A glycine, with no side chain to cover its backbone, lay in a helix at the binding site of the target, a dinitrogenase iron-molybdenum cofactor biosynthesis protein from Campylobacterales. The site also took in strand and loop residues and was rich in glutamate.

The target sequence was: MIAIPLDTTESIKISKLYGNAPYFALLDPENGEVTTIENLECGNGPKSATFLNRLDVKGTLFYHMGEGVYNAFDKVGIDVFSVEKQELTLGEIAEVTERNGFVKLNSSNYKDLLDPGTNTASCQCGCEE

The starting minibinder had 64 residues: GPPPPPYDDPGSREEYERLVREGVPPGEVRFYLRNVRRNPRLRRDFARLLRRFRRARRAARAAA

The two are predicted to dock like this:
């Protein structure tokens, strides 16, 4: 299973949020089927790693991700892949995943691929009011 | 792109071929057949996506 953050239950495009994304799409790379689930750790970015690990998720994709969240995924052994700031649909993601086309983050490249200027300090849940 | 997935029923294969002829990328057609037909929640966003591809194809044909 590969986890992809979503803004709504109806979304077919990757969210620009990660830790504050309210949903995940779980993509089965063997058959291309997607199931949408609630992010029970929304607002707690690093805890998303433990949450997804309990669901036996093996990989995840991000548009924006903070270093703390990446470190949490690295710690539990979930592979982290970058969409390199492309606004991809789930169909596009499934195609690229099938051919292993996303760049996997590792100790050599993670600082270049993470978005250190992300507005992760800009809390959407706390900032809406 | 890669060949279409093996959908054995004639209706699914016919729909795949129609959508590709309408300008929908094969990967998006596969996503539709696997997910969108069975998940009504996804239809609105996918319909918007289809309209974008159809407009792009019409523009390309008009330019040719």
């Amino acid at each position: 299973m590969i986890a992809i953050p979503l803004d709504t239950t109806e979304s077919i495009k990757i969210s620009k949020l990660y830790g504050n994304a309210p949903y995940f799409a779980l993509l089965d790379p063997e058959n291309g089927e997607v199931t949408t689930i609630e992010n029970l750790e929304c607002g707690n970015g690093p805890k998303s790693a433990t949450f997804l690990n309990r669901l036996d998720v093996k990989g995840t994709l991000f548009y924006h991700m903070g270093e703390g969240v990446y470190n949490a995924f690295d710690k539990v052994g979930i592979d982290v892949f970058s969409v390199e700031k492309q606004e991809l649909t789930l169909g596009e993601i499934a195609e690229v995943t099938e051919r292993n086309g996303f760049v996997k983050l590792n100790s050599s490249n993670y600082k270049d691929l993470l978005d250190p200027g992300t507005n992760t300090a800009s809390c959407q849940c706390g900032c809406e009011e | 792109g890669p060949p279409p997935p093996p959908y054995d029923d004639p209706g699914s294969r016919e729909e795949y071929e129609r959508l590709v002829r309408e300008g929908v990328p094969p990967g998006e057609v596969r996503f539709y057949l696997r997910n969108v037909r069975r998940n009504p929640r996804l239809r609105r966003d996918f319909a918007r996506l289809l309209r974008r591809f159809r407009r792009a194809r019409r523009a390309a044909r008009a330019a040719a």

Structures and binding outcomes alike were predictions from modeled interfaces, not measurements.

At the start, the binder's second helix laid F31 against that glycine, G91, and against target I12 and L90, while its R34 and N35 hydrogen-bonded to the target backbone. The third helix gathered L42, D45, F46 and L49 around target I12. Each design was made from the incumbent, the best so far, and compared with it.

The first design was G27A+R41K. Binder G27, in the second helix, had grazed target G91 and E95, and R41, in the third, had grazed target T9 and E10. As for this pair, the binder ended up with better predicted binding, and both substitutions were kept. A27 packed against target E95, K41 stayed peripheral, and binder R52 no longer lay near the like charge of target K13. The added methyl may have filled a gap and steadied the helix, though its share was not isolated.

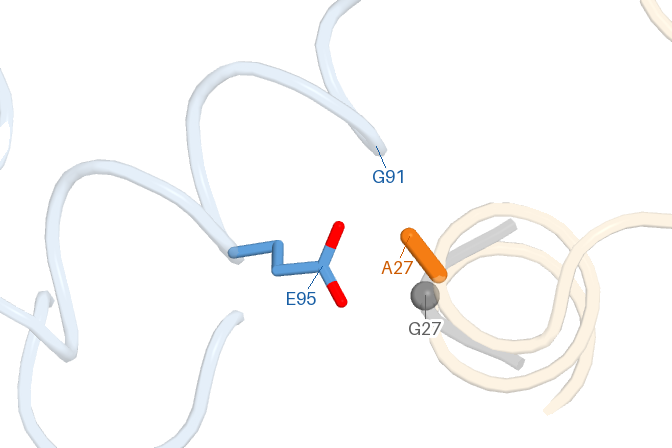
G27A beside target G91 and E95, with the old side chain gray, the new one orange and target residues blue. Throughout, dashed lines are the polar contacts of just the one model drawn; the text goes by what most predictions agree on, which may be fewer bonds.

P3Y+F53Y altered a loop position and a third-helix position, neither in steady contact with the target. What it did to predicted binding was strengthen it, making this the incumbent. Y3 lay against target N31, G32 and A94 and hydrogen-bonded to the backbone of A94, whereas Y53 only brushed target E92. Tyrosine offers both a ring and a hydroxyl, so Y3 seemed the likelier contributor.

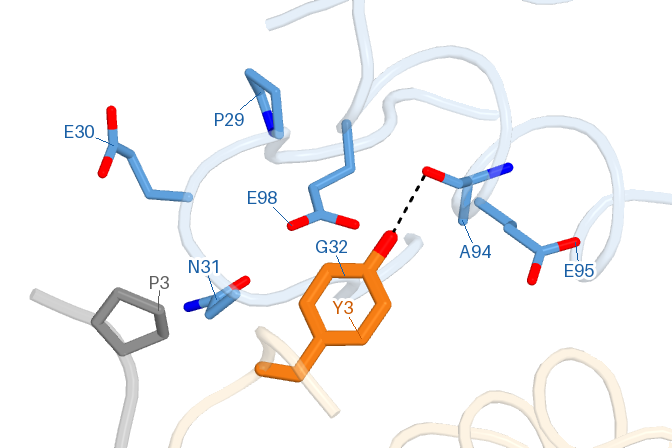
P3Y near target N31, G32 and A94, with the old binder laid onto the new pose.

In P2R+E28D, the loop proline had skimmed target E98, and second-helix E28 had hydrogen-bonded to target T89 despite the nearby negative charge of E92. Applied to this binder, the pair was predicted to be highly detrimental. No reliable binding geometry emerged. Aspartate, one methylene shorter, may have failed to reach T89, but the arginine could also have been responsible.

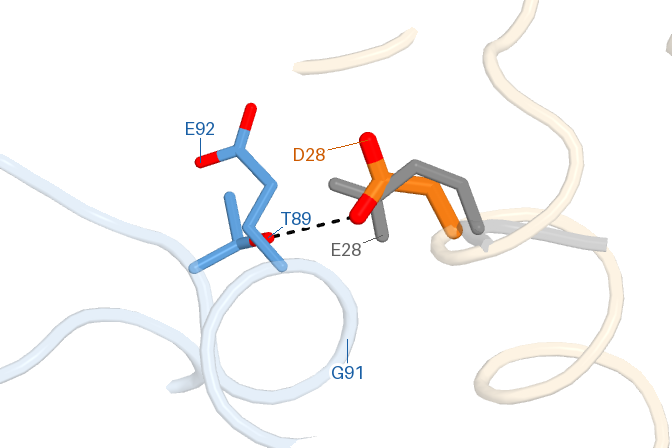
E28D with target T89, G91 and E92.

E28H+L42Y replaced the same glutamate together with binder L42, which had rested on target E10 and I12. Here the binder ended up far worse in modeled binding. The pose shifted, placing H28 against target E95 and Y42 against target L90. Binder F31 picked up target L27, V34 and A94, but F31, F46 and L49 all left target I12. The new packing apparently could not make up for the lost hydrogen bond and the dispersal of that cluster.

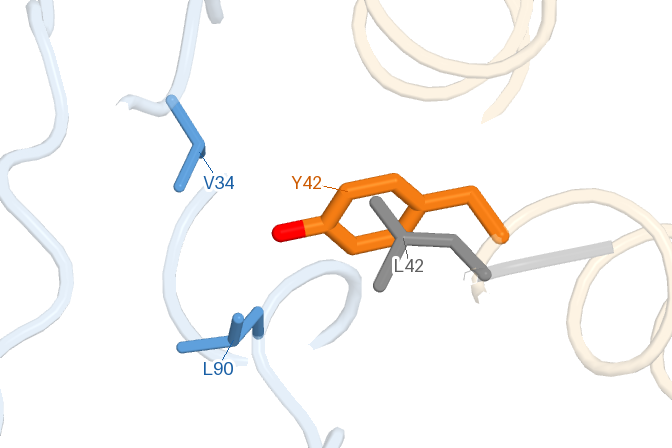
L42Y near target V34 and L90, with the old binder laid onto the new pose.

E28K+L42T again changed the binder's partner for target T89 and its leucine on target E10 and I12. Its computed effect was to weaken binding greatly, and the binder could not be placed with confidence. Lysine might have complemented target E92, but any such gain was perhaps outweighed by losing a hydrogen-bond acceptor and by covering I12 with a smaller, more polar threonine.

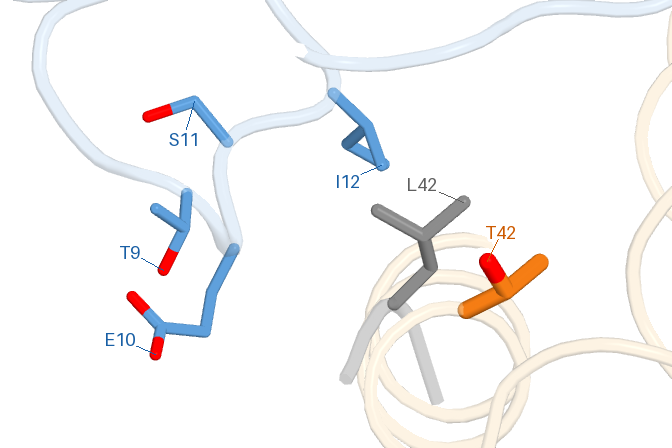
L42T beside target E10, S11 and I12, with the variant laid onto the earlier pose.

Before R34T+D45Y, binder R34 had lain along target N31 and G32, bonding to the backbone of N31, and D45 had touched target I12. The substitutions were predicted to be very harmful to binding. The model gave no dependable contacts to explain this, although threonine is short and a poor helix former, and tyrosine might have crowded I12.

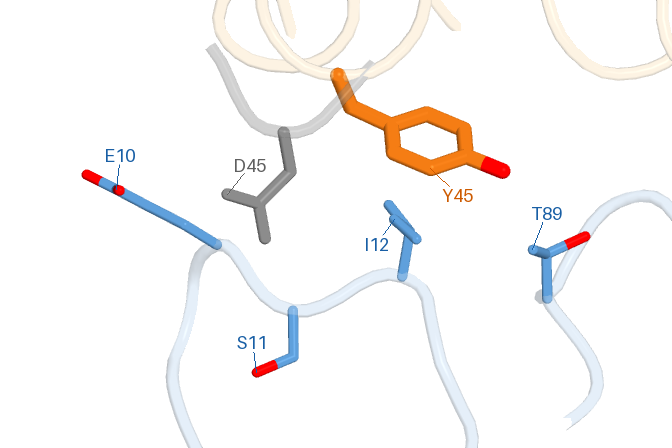
D45Y with target E10, I12 and T89.

P2N+R34H changed the proline near target E98 and the arginine on target N31 and G32. As for this design, predicted binding ended up much poorer. H34 reproduced the arginine's contacts, while N2 found no steady partner. The pose nevertheless moved: binder E28 traded its bond to target T89 for packing on G91, F31 left target I12 and gained V34 and A94, and L42 left target E10. Preserving local contacts had not preserved the wider interface.

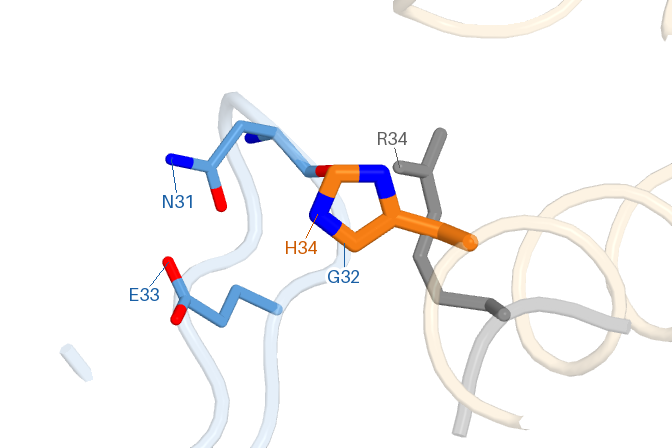
R34H with target N31, G32 and E33.

P2N+A27Y combined the same loop substitution with enlargement of the alanine that sat on target E95. What this did to expected binding was weaken it sharply. Yet Y27 spread over target G91, E92 and E95, and the backbones of binder G1 and N2 bonded to target E95 and E98, respectively. Apart from binder R52 again nearing target K13, the contacts did not explain the loss. P2N, shared with the previous design, remained a suspect.

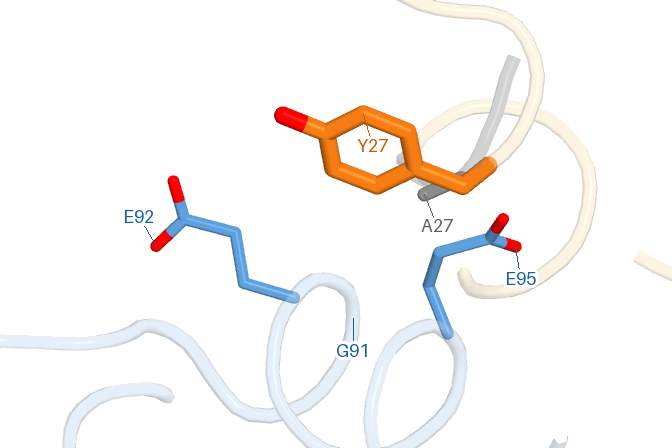
A27Y with target G91, E92 and E95.

F31V+D45L exchanged the ring on target I12, L90 and G91, along with the aspartate on I12. Applied to the incumbent, it was predicted to be severely detrimental, and no credible pose was found. Valine probably lacked the reach and flat face with which phenylalanine covered the glycine, though the leucine's effect was unknown.

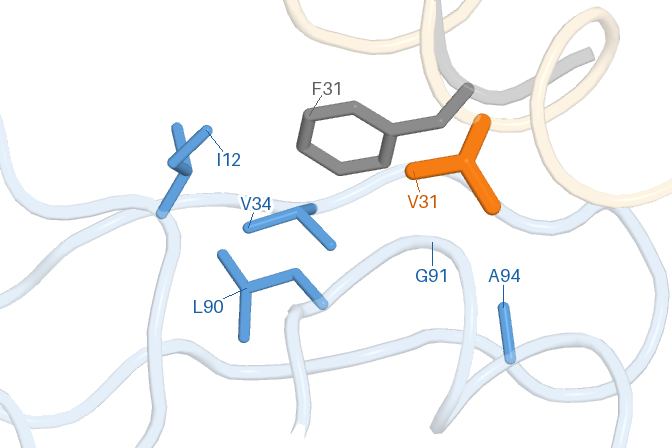
F31V among target I12, V34, L90, G91 and A94, with the variant laid onto the earlier pose.

R34Q+D45E replaced the arginine bonded to the backbone of target N31 and the aspartate touching target I12. The binder ended up binding better in the prediction, and both substitutions were carried forward. Q34 turned to target E33, packing against it and forming a hydrogen bond, while E45 reached target E10 as well as I12. An amide can donate to a carboxylate, and glutamate's extra methylene adds packing surface, so either could have helped.

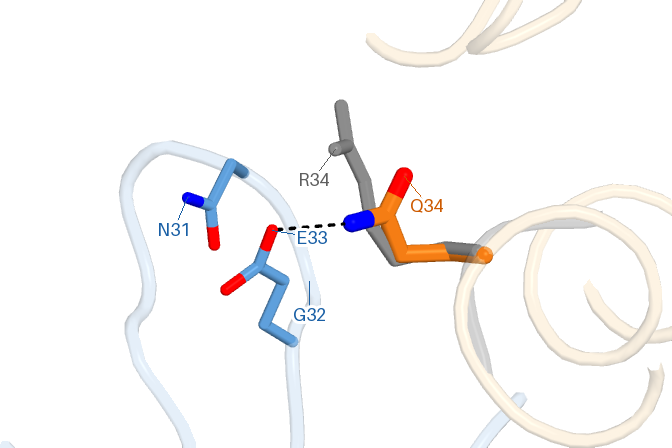
R34Q with target N31, G32 and E33.

Q34R+F46Y changed the glutamine on target E33 and a third-helix phenylalanine on target I12. Its effect was to weaken modeled binding greatly. R34 regained the backbone of target N31 and touched E33 without a hydrogen bond to it. Y46 scarcely met I12, binder F31 exchanged I12 for target V34, and binder P2 lost its packing on target E98. The added hydroxyl may have been poorly accommodated in the nonpolar cluster.

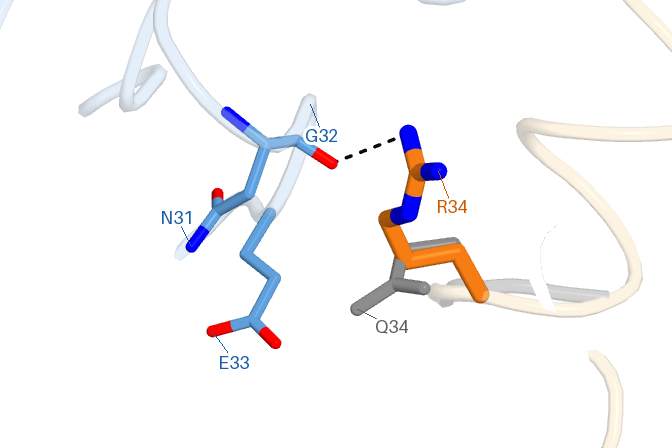
Q34R with target N31, G32 and E33.

Q34R+A47L again replaced the partner of target E33, now with a third-helix alanine that had no lasting target contact. This pair was predicted to be detrimental, though less so than the preceding one. R34 made the same contacts as in that design, and L47 stayed off the interface. The comparison suggested that glutamine suited position 34 better and that F46Y had carried its own cost, although neither was tested alone.

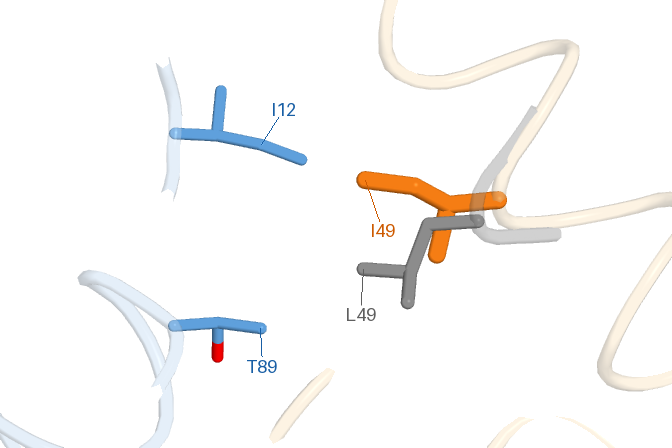

L49I with target I12 and T89.Between those two designs, and from the same incumbent, came A27E+L49I. Binder A27 had rested on target E95, and third-helix L49 on target I12 and T89. The binder ended up with far worse predicted binding and no trustworthy pose. Glutamate would plausibly have been repelled by target E92 and E95, and isoleucine's branch near the backbone may have fitted less well between I12 and T89.



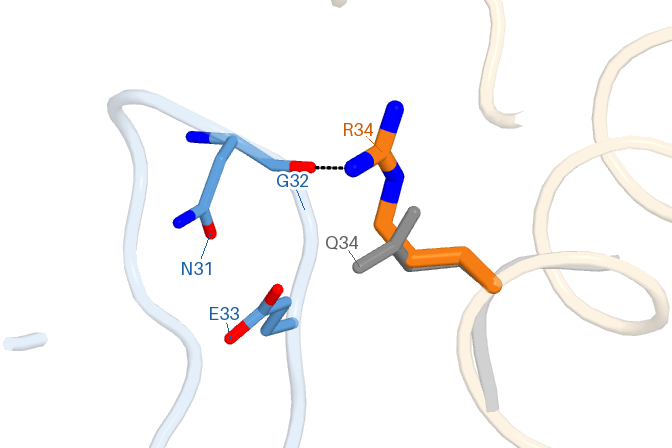
Q34R, from the Q34R+A47L design, beside target N31, G32 and E33.

F31L+N35H altered the ring on target I12, L90 and G91 and the asparagine bonded to the backbone of target G32 and V34. What it did to computed binding was weaken it drastically, leaving the binder's placement uncertain. Asparagine's compact amide can donate and accept hydrogen bonds in a geometry that histidine may not match, and leucine lacks a flat aromatic face. Either loss could have sufficed.

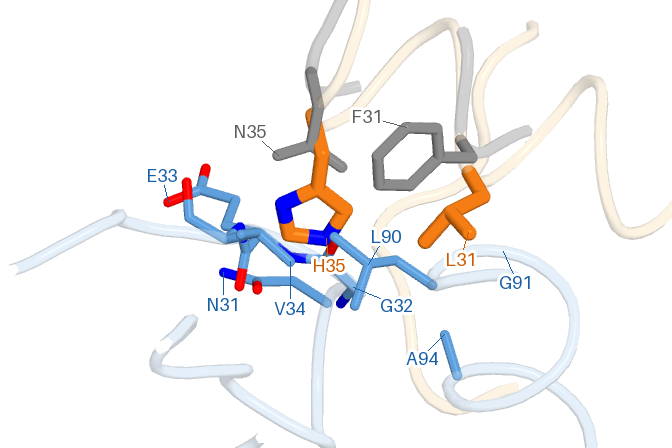
F31L+N35H near target G32, V34, L90 and G91, with the variant laid onto the earlier pose.

K41R+L50F lay in the third helix, where K41 had only brushed target T9 and E10 and L50 had no steady target contact. Applied to this binder, it was predicted to be beneficial and became the incumbent. R41 packed against target T9, while F50 remained outside the interface. Binder E28 gained target G91, and F31 gave up target I12 for V34 and A94. F50 may have adjusted the binder's internal packing, but its contribution could not be separated from the arginine's.

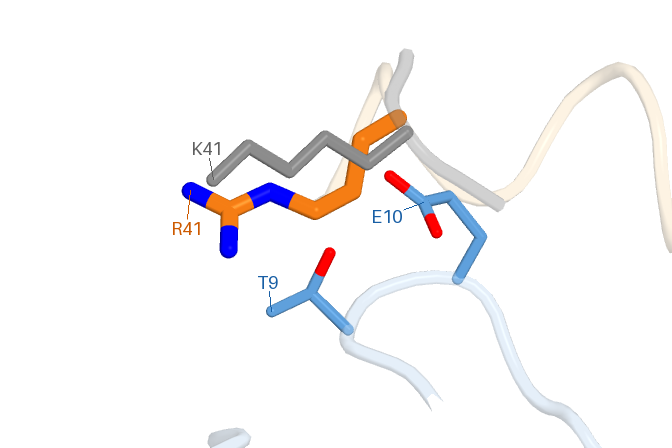
K41R with target T9 and E10.

Q34F+R38Q changed second-helix residues that both engaged target E33, Q34 by a hydrogen bond and R38 by a salt bridge. R38 had also bonded to the backbone of target V34. As for this pair, expected binding ended up far worse, with no reliable geometry. Removing the amide and the positive charge probably left that acidic strand poorly complemented.

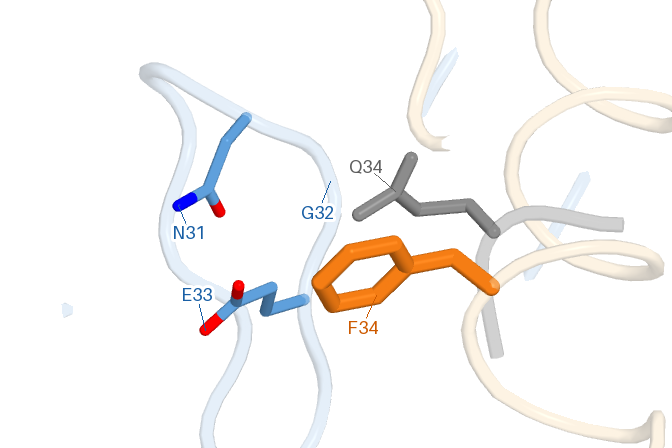
Q34F with target N31, G32 and E33.

In E28K+F31D, the glutamate had bonded to target T89 and touched G91, and the phenylalanine had nestled among target V34, L90, G91 and A94. The predicted effect was a great weakening, and no convincing complex formed in the model. Burying aspartate in a nonpolar hollow would likely be costly, and lysine could not accept a hydrogen bond from T89.

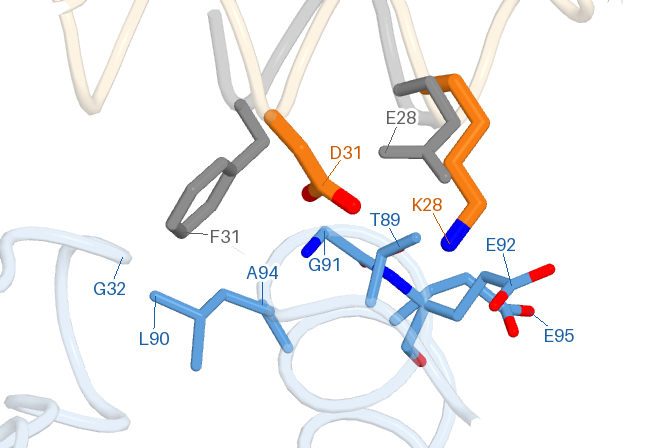
E28K+F31D near target T89, L90, G91 and A94, with the variant laid onto the earlier pose.

Y3P+N35H replaced the loop tyrosine, by then only skimming target E95 and E98, and the asparagine on the backbone of target G32 and V34. It was predicted to be strongly detrimental, and the pose was unresolved. Since the starting binder had docked with proline at position 3, suspicion fell mainly on the histidine.

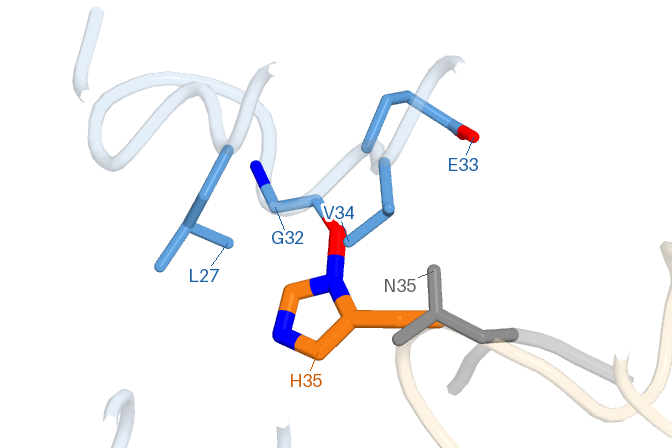
N35H with target L27, G32, E33 and V34.

F31Y+Y53Q modified the ring among target V34, L90, G91 and A94 and a tyrosine that grazed target E92. The binder ended up with much weaker modeled binding and no secure placement. The hollow may have offered neither room nor a partner for a hydroxyl, although an effect of Q53 was not excluded.

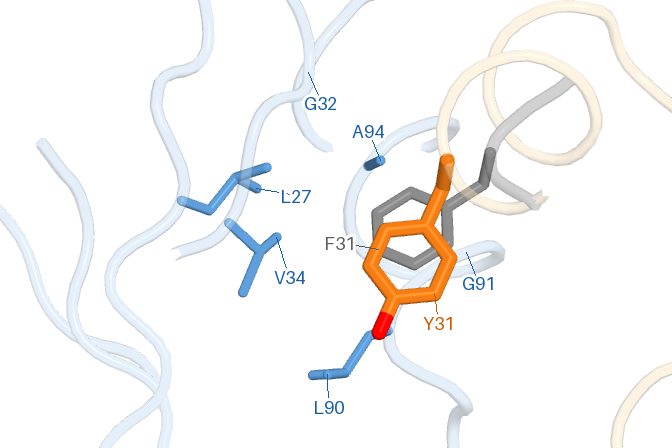
F31Y with target L27, V34, L90, G91 and A94.

The best design overall was the one produced by K41R+L50F. It carried P3Y+G27A+R34Q+D45E+L50F+F53Y relative to the start, position 41 having returned to arginine. Its interface was modeled with confidence, and its predicted binding was far better than that of the starting binder.

Its sequence was: GPYPPPYDDPGSREEYERLVREGVPPAEVRFYLQNVRRNPRLRREFARLFRRYRRARRAARAAA

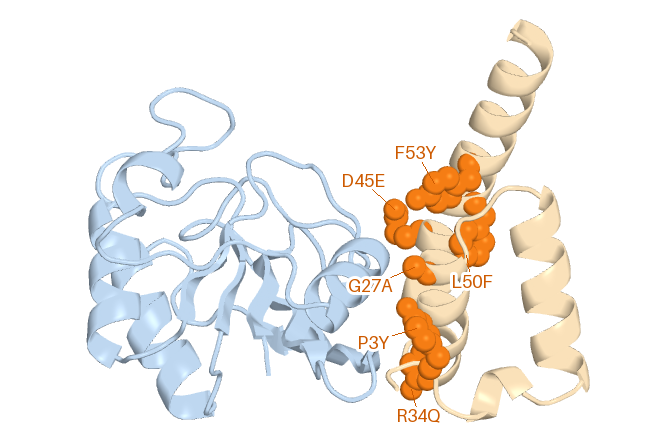
The whole final complex, with the target pale blue, the binder pale orange and side chains that differ from the start as orange spheres.

The predictions favored a second helix with phenylalanine at 31 over target G91 and its nonpolar neighbors, alanine at 27 against target E95, and glutamate at 28 bonded to target T89. Along the target strand, they favored glutamine at 34 and arginine at 38 for target E33, with binder N35, R38 and N39 bonding to the backbone of target V34. In the third helix, the favored design set R41 on target T9 and enclosed target I12 with L42, E45, F46 and L49.

Because substitutions came in pairs, the cautions for single positions remained inferences. The predictions disfavored designs with a smaller or more polar residue at binder position 31, bulk or negative charge at 27, any tested replacement of E28 or N35, or altered nonpolar side chains around target I12. Added contacts alone did not ensure better predicted binding.